# A nanobody against a bacterial UBP-type domain

The surface this nanobody covers combines exposed aromatic side chains with charged and polar ones, spread over strands, loops and a little helix. It belongs to a UBP-type domain-containing protein from the Terrabacteria group.

Target sequence: MRYDATVIDPTVPPSGTGCVECDEVGGWWLHLRRCASCGHIGCCDNSPAQHATAHAAVTGHPVIRSFEPGEDWFWDYRTDSFMHGPPLAPPLHHPLDQPVPGPRGRVPADWRSRLNP

Starting nanobody: QVQLQESGGGLVQAGDSLRLSCAASGRTSRINAMGWFRQAPGKEREFVAGISRNGDITHYADFVKGRFTISRDNVKNTVYLQMNSLKPEDTAVYYCAALEGRDFTLDGSFYSYWGQGTQVTVSS

Predicted complex (target, then binder):
Amino acid sequence: MRYDATVIDPTVPPSGTGCVECDEVGGWWLHLRRCASCGHIGCCDNSPAQHATAHAAVTGHPVIRSFEPGEDWFWDYRTDSFMHGPPLAPPLHHPLDQPVPGPRGRVPADWRSRLNP
Amino acid sequence: QVQLQESGGGLVQAGDSLRLSCAASGRTSRINAMGWFRQAPGKEREFVAGISRNGDITHYADFVKGRFTISRDNVKNTVYLQMNSLKPEDTAVYYCAALEGRDFTLDGSFYSYWGQGTQVTVSS
């Protein structure tokens, strides 16, 4: 199996089912991304806080995978492009019964107006 | 800033093939992916297939079941949908859409630009 092992570690499981930083500060997310190096789960760029991109900037980990059901694409911040990657350690997505946007109880009623473009 | 023009729709019989084309023009340098959606009368618009800018990543809806193939010609800035083994259930208006963001999603609300649509009608 071919992949760049300097930036992708397929053995590392995801940190949890929600955005790490959102859970710490009581925020909410639209979609979730998984750092392919360390398993950090962060909220996507359309989410208010954009924690996945902030994580990449702070750590230098340049590759994320979607953590949404039915999606297996990766994004490479170095090339600004979608890419293929290897199967990662399970789970590959957040629970199917987890709401989108999430988590339960923190999503404002007008969330659609609060998304980043 | 981006215009999408579909072509290639028409009336065909079950089992026939069609190839849809979507030509993109304007400021296309920020488009990260393009895709096809369809909408049948009385139904919600649904994702059909998507392709990344460099062509490396393709996605297909489950109902495609290997019958459709998405491809692109970067010289012509055109995306194609080859539709084989067409069924009456494939009858719909097919829309080309372009994505600027990093969310290669099945949800059409994240696609910034849309074509006018091309009708595909498959008679039994």

Numbering runs sequentially along each chain and follows no antibody scheme. All structures and effects on binding here are computed, and none is measured.

At the start, the binder's N32 (CDR1), S52 and I57 (CDR2), and L99 and F104 (CDR3) gather around the target's F82. Its R102, D103 and F110 extend the CDR3 footprint. Each step makes one substitution in the template, meaning the best design so far.

## The rim of CDR3

Step 1 is D107E, and this form is predicted to perform better than the template. Neither side chain touches the target steadily, and the binder's R102 even loses its hydrogen bond to target T53, so the contacts do not explain the gain. E107 enters the template.

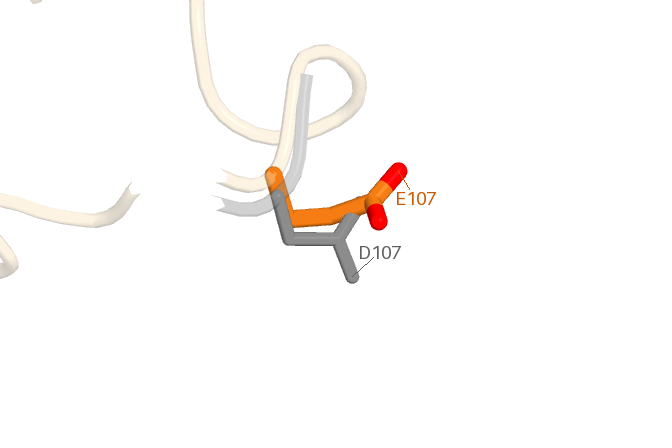
D107E, with no target residue near enough to draw; close-ups show the old side chain gray, the new one orange and target residues blue. These views use one predicted model apiece and draw its polar contacts as dashes; a bond that most other predictions lack is treated as absent in the text.

## Around the target's F82

In step 2, L99F is estimated to diminish binding greatly. The CDR3 leucine rests against target F82, whereas the phenylalanine variant yields no reliable pose. A rigid, larger ring may not fit there, though without a pose that is a guess.

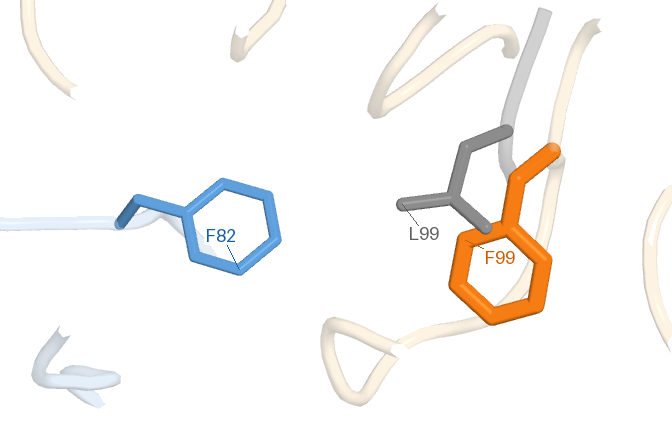
L99F beside target F82.

With S52L in step 3, predicted binding strength shrinks sharply. Serine touches target F82, and leucine reaches W73 as well. However, the binder's N32 leaves target W75, and its R53 and D56 lose hydrogen bonds to target D80 and H84. The extra bulk seems to displace its neighbours.

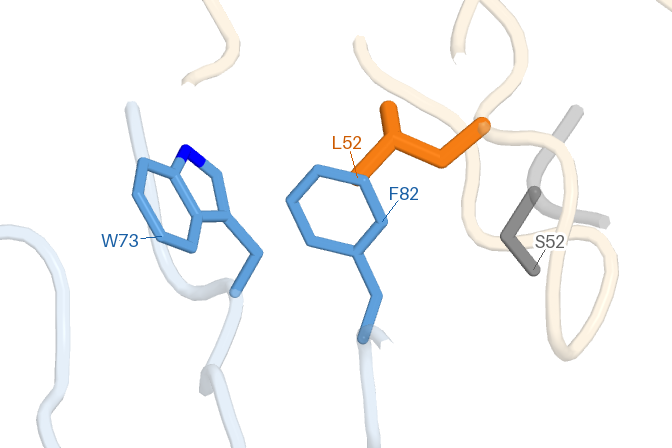
S52L with target W73 and F82.

Step 4, A33V, is computed to be strongly stabilizing for binding. This CDR1 alanine only grazes target F82, while valine sits against it, plausibly filling a small hydrophobic gap. The gain comes even though the binder's S52 and L99 ease away from F82 and its D103 loses a hydrogen bond to target H31. The template becomes A33V/D107E.

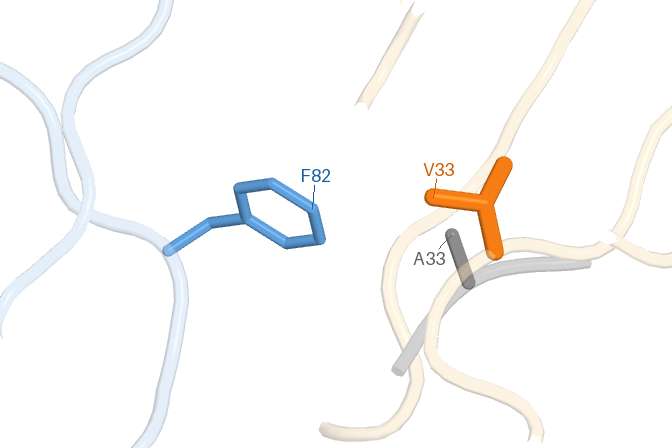
A33V next to target F82.

As for S52T, step 5, the binder is expected to bind about as well as before. Serine now merely brushes target F82, and threonine's added methyl brings closer contact. The position apparently has room for that much, but the template keeps serine.

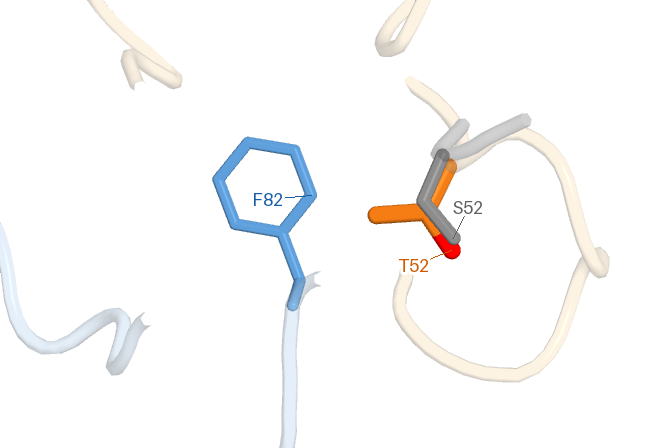
S52T alongside target F82.

## CDR3 near the target's E71 and W73

Carrying E107I in step 6, the binder is predicted to attach much less firmly. Neither residue has a lasting target contact, so the cause is unclear. Since both acids do better here, a branched hydrophobic residue may disturb the loop's shape or its exposure to water.

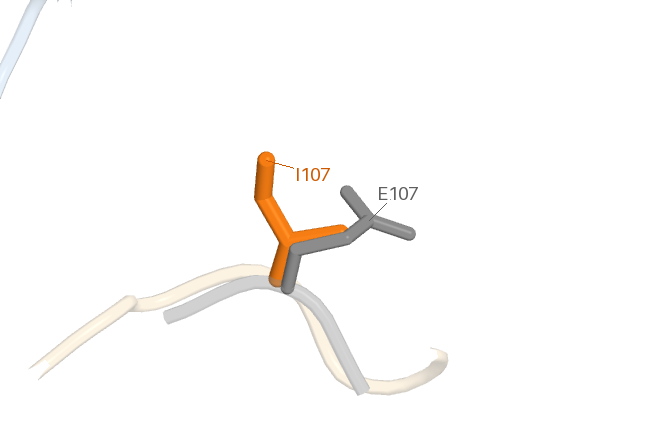
E107I, with no target residue close enough to appear.

The T105D form, step 7, performs worse than the template in the prediction. Threonine lightly touches target E71 and W73, and aspartate holds on to neither. The binder's F104 loses its backbone hydrogen bond to W73, and its F110 shifts from target H31 toward N46 and L115. Repulsion from E71 could be moving the loop.

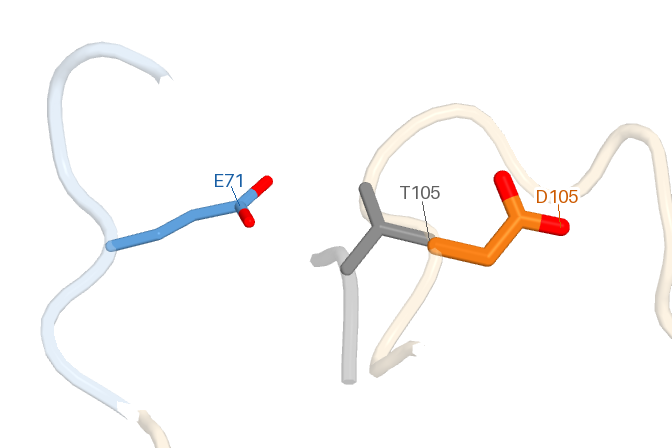
T105D near target E71.

In step 8, F104R is estimated to weaken binding severely. Phenylalanine lies against target W73 and F82, and its backbone hydrogen-bonds to W73. With arginine, the complex cannot be placed with confidence. A flexible, charged chain is probably a poor replacement for a ring between these aromatics.

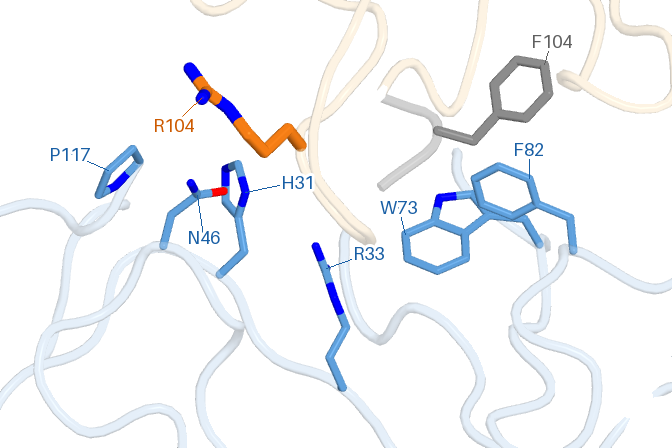
F104R, laid onto the template's pose, amid target H31, R33, N46, W73, F82 and P117.

For D103F, step 9, computed binding strength falls steeply. Aspartate forms a salt bridge with target R33, although it also sits near the like-charged E71. Phenylalanine trades both for contact with target N46 and W73. The salt bridge appears to be worth more than the new packing and the relief from repulsion together.

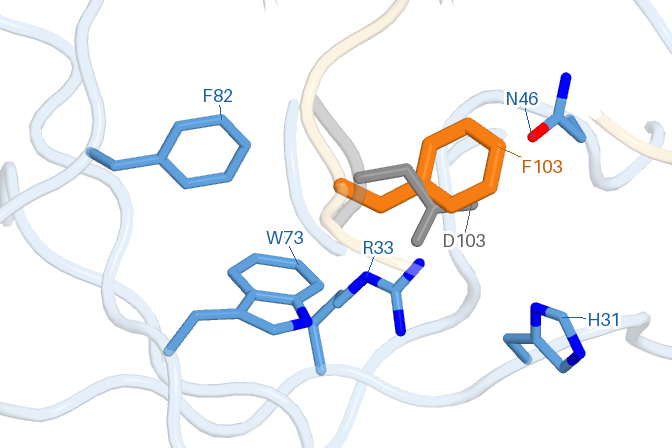
D103F among target H31, R33, N46, W73 and F82.

## Side-chain size along CDR2 and CDR3

Step 10, S52Y, is predicted to be heavily destabilizing. Serine skims target F82, while tyrosine leaves the binder without a trustworthy pose. Taken with threonine and leucine, this suggests a tight size limit at position 52.

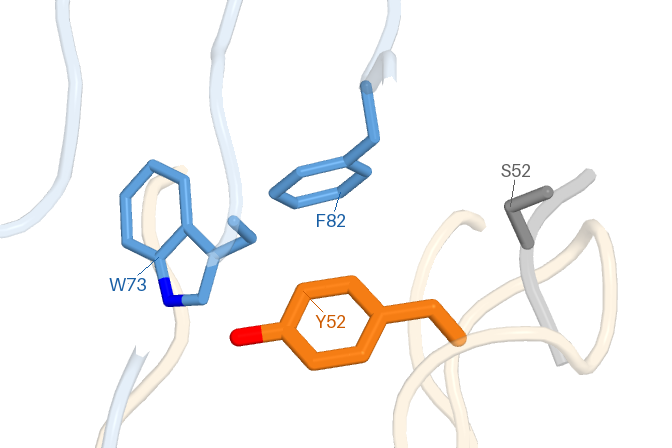
S52Y with target W73 and F82.

With L106Y in step 11, the binder ends up binding worse in the model. Leucine makes glancing contact with target E71, and tyrosine finds no steady partner. The backbone hydrogen bond from the binder's F104 to target W73 disappears, as it does with T105D, hinting that both positions help hold F104 in place.

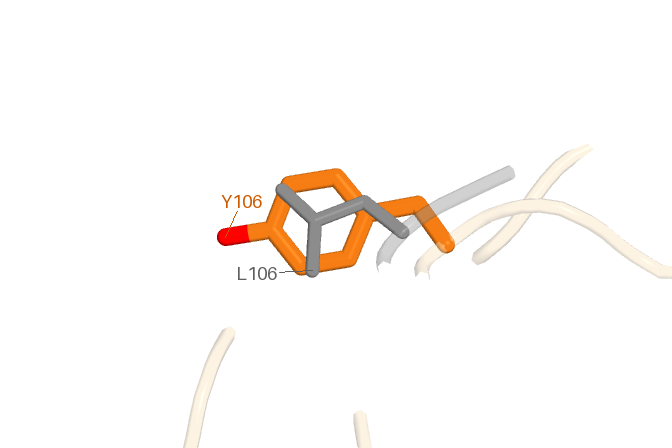
L106Y, with no target residue within drawing range.

Carrying F104L, step 12, the binder is expected to hold the target far less firmly. Leucine keeps the backbone hydrogen bond to target W73 and still touches W73 and F82, so no missing partner accounts for the drop. Considering arginine too, the site probably needs the broad, flat face of a ring, and hydrophobicity alone is not enough.

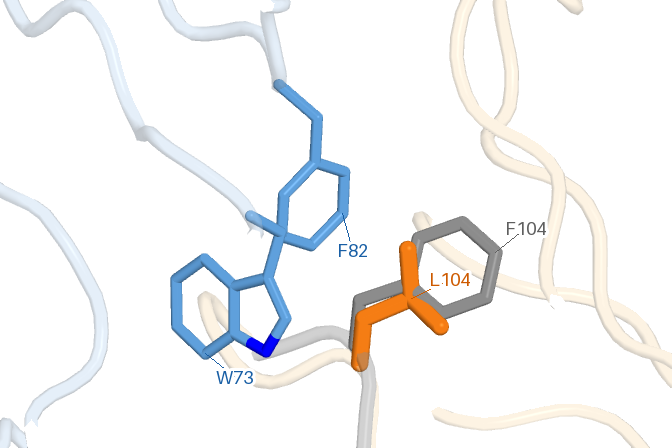
F104L against target W73 and F82.

## The polar patch and its borders

In step 13, the D103Y form is modelled as performing far worse than the template. Like phenylalanine, tyrosine meets target N46 and W73 and gives up the salt bridge to R33. Its hydroxyl is polar but uncharged, which supports the idea that this position needs a negative charge.

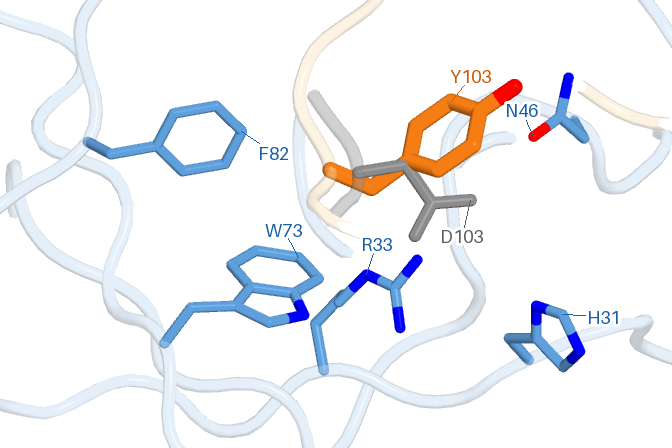
D103Y among target H31, R33, N46, W73 and F82.

Step 14, F110Y, is estimated to leave binding essentially unchanged. Phenylalanine leans on target L30 and H31, and tyrosine retains only H31. Keeping a ring against the histidine may be sufficient. F110 stays in the template.

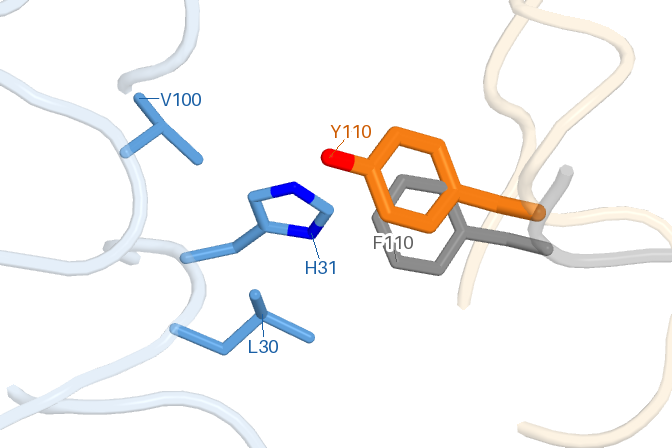
F110Y with target L30, H31 and V100.

## CDR2 beside the target's W73

Step 15 applies S52L again, now with V33 in the binder, and predicted binding strength drops sharply. Leucine once more replaces serine's light touch on target F82 with contact to both W73 and F82. The binder's H59 and F104 meet target E71, but its N32 leaves W75 and F104 loses the hydrogen bond to W73. Crowding is the likely cause in both backgrounds.

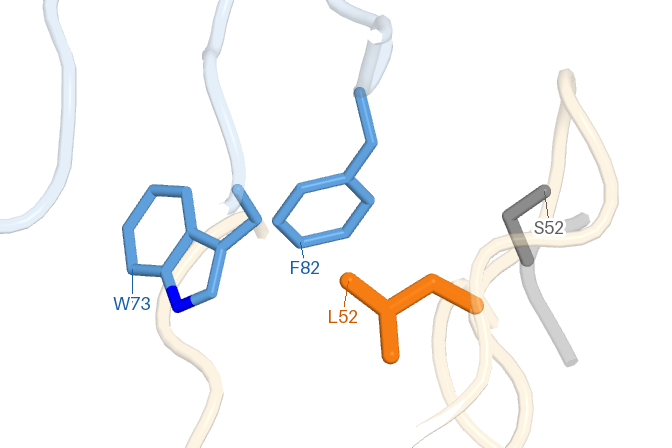
S52L in the V33 template, with target W73 and F82.

## Charged residues at either side of the site

R102H, step 16, is computed to be strongly destabilizing. Arginine lies along target W75 and Y77 and forms a salt bridge with D45. Histidine touches the same residues but makes no salt bridge. Being shorter and mostly neutral, it presumably cannot supply the charge pairing.

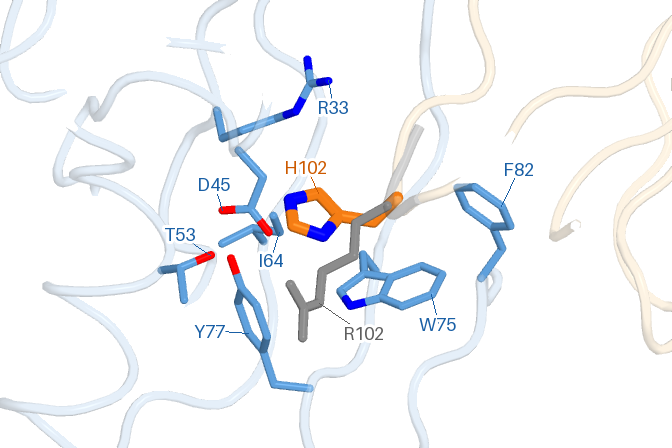
R102H surrounded by target R33, D45, T53, I64, W75, Y77 and F82.

As for S109E, step 17, the binder is predicted to end up binding better. Serine has no steady partner, whereas glutamate reaches R112 on a target helix and forms a salt bridge. The binder's E107 also gains a hydrogen bond to target H31. Both may contribute, and E109 joins the template.

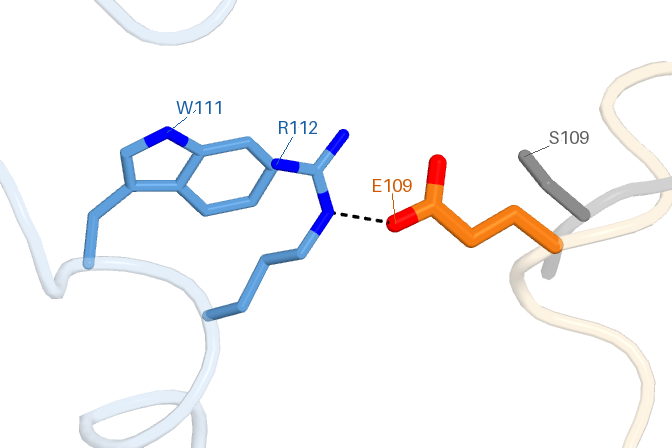
S109E near target W111 and R112.

## What this surface asks of a binder

The best design overall is A33V/D107E/S109E, with a confidently modelled interface and predicted binding far better than that of the starting nanobody.

Final sequence: QVQLQESGGGLVQAGDSLRLSCAASGRTSRINVMGWFRQAPGKEREFVAGISRNGDITHYADFVKGRFTISRDNVKNTVYLQMNSLKPEDTAVYYCAALEGRDFTLEGEFYSYWGQGTQVTVSS

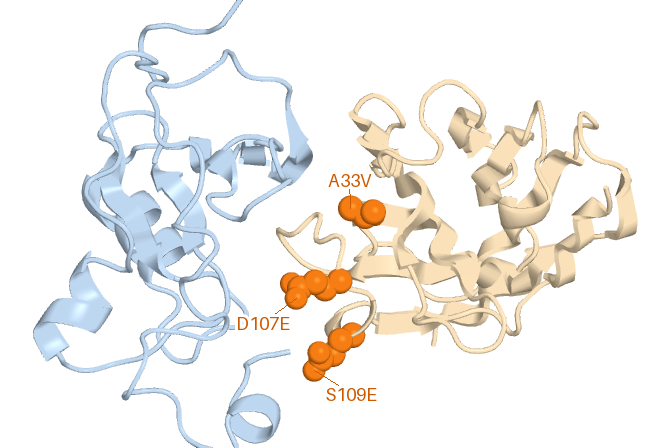
The whole final complex, with the target pale blue, the binder pale orange and side chains that differ from the start as orange spheres.

The predictions favor a closely fitted cover over the target's F82 and W73. On the binder, that means valine at 33, phenylalanine at 104, serine or threonine at 52, and leucine rather than phenylalanine at 99. The binder's N32, D56 and I57 also contact the target around F82, but are never varied.

Around this core, the predictions favor matched charges: binder R102 with target D45, binder D103 with target R33, and binder E109 with target R112. Glutamate is the preferred residue of those tried at binder position 107, and either phenylalanine or tyrosine serves at 110, against target H31.

They disfavor bulk at binder position 52, leucine or arginine at 104, isoleucine at 107, and trading the salt bridges at 102 and 103 for ring contacts. Aspartate at 105 and tyrosine at 106 are also best avoided, probably because they unsettle the backbone hydrogen bond between the binder's F104 and the target's W73.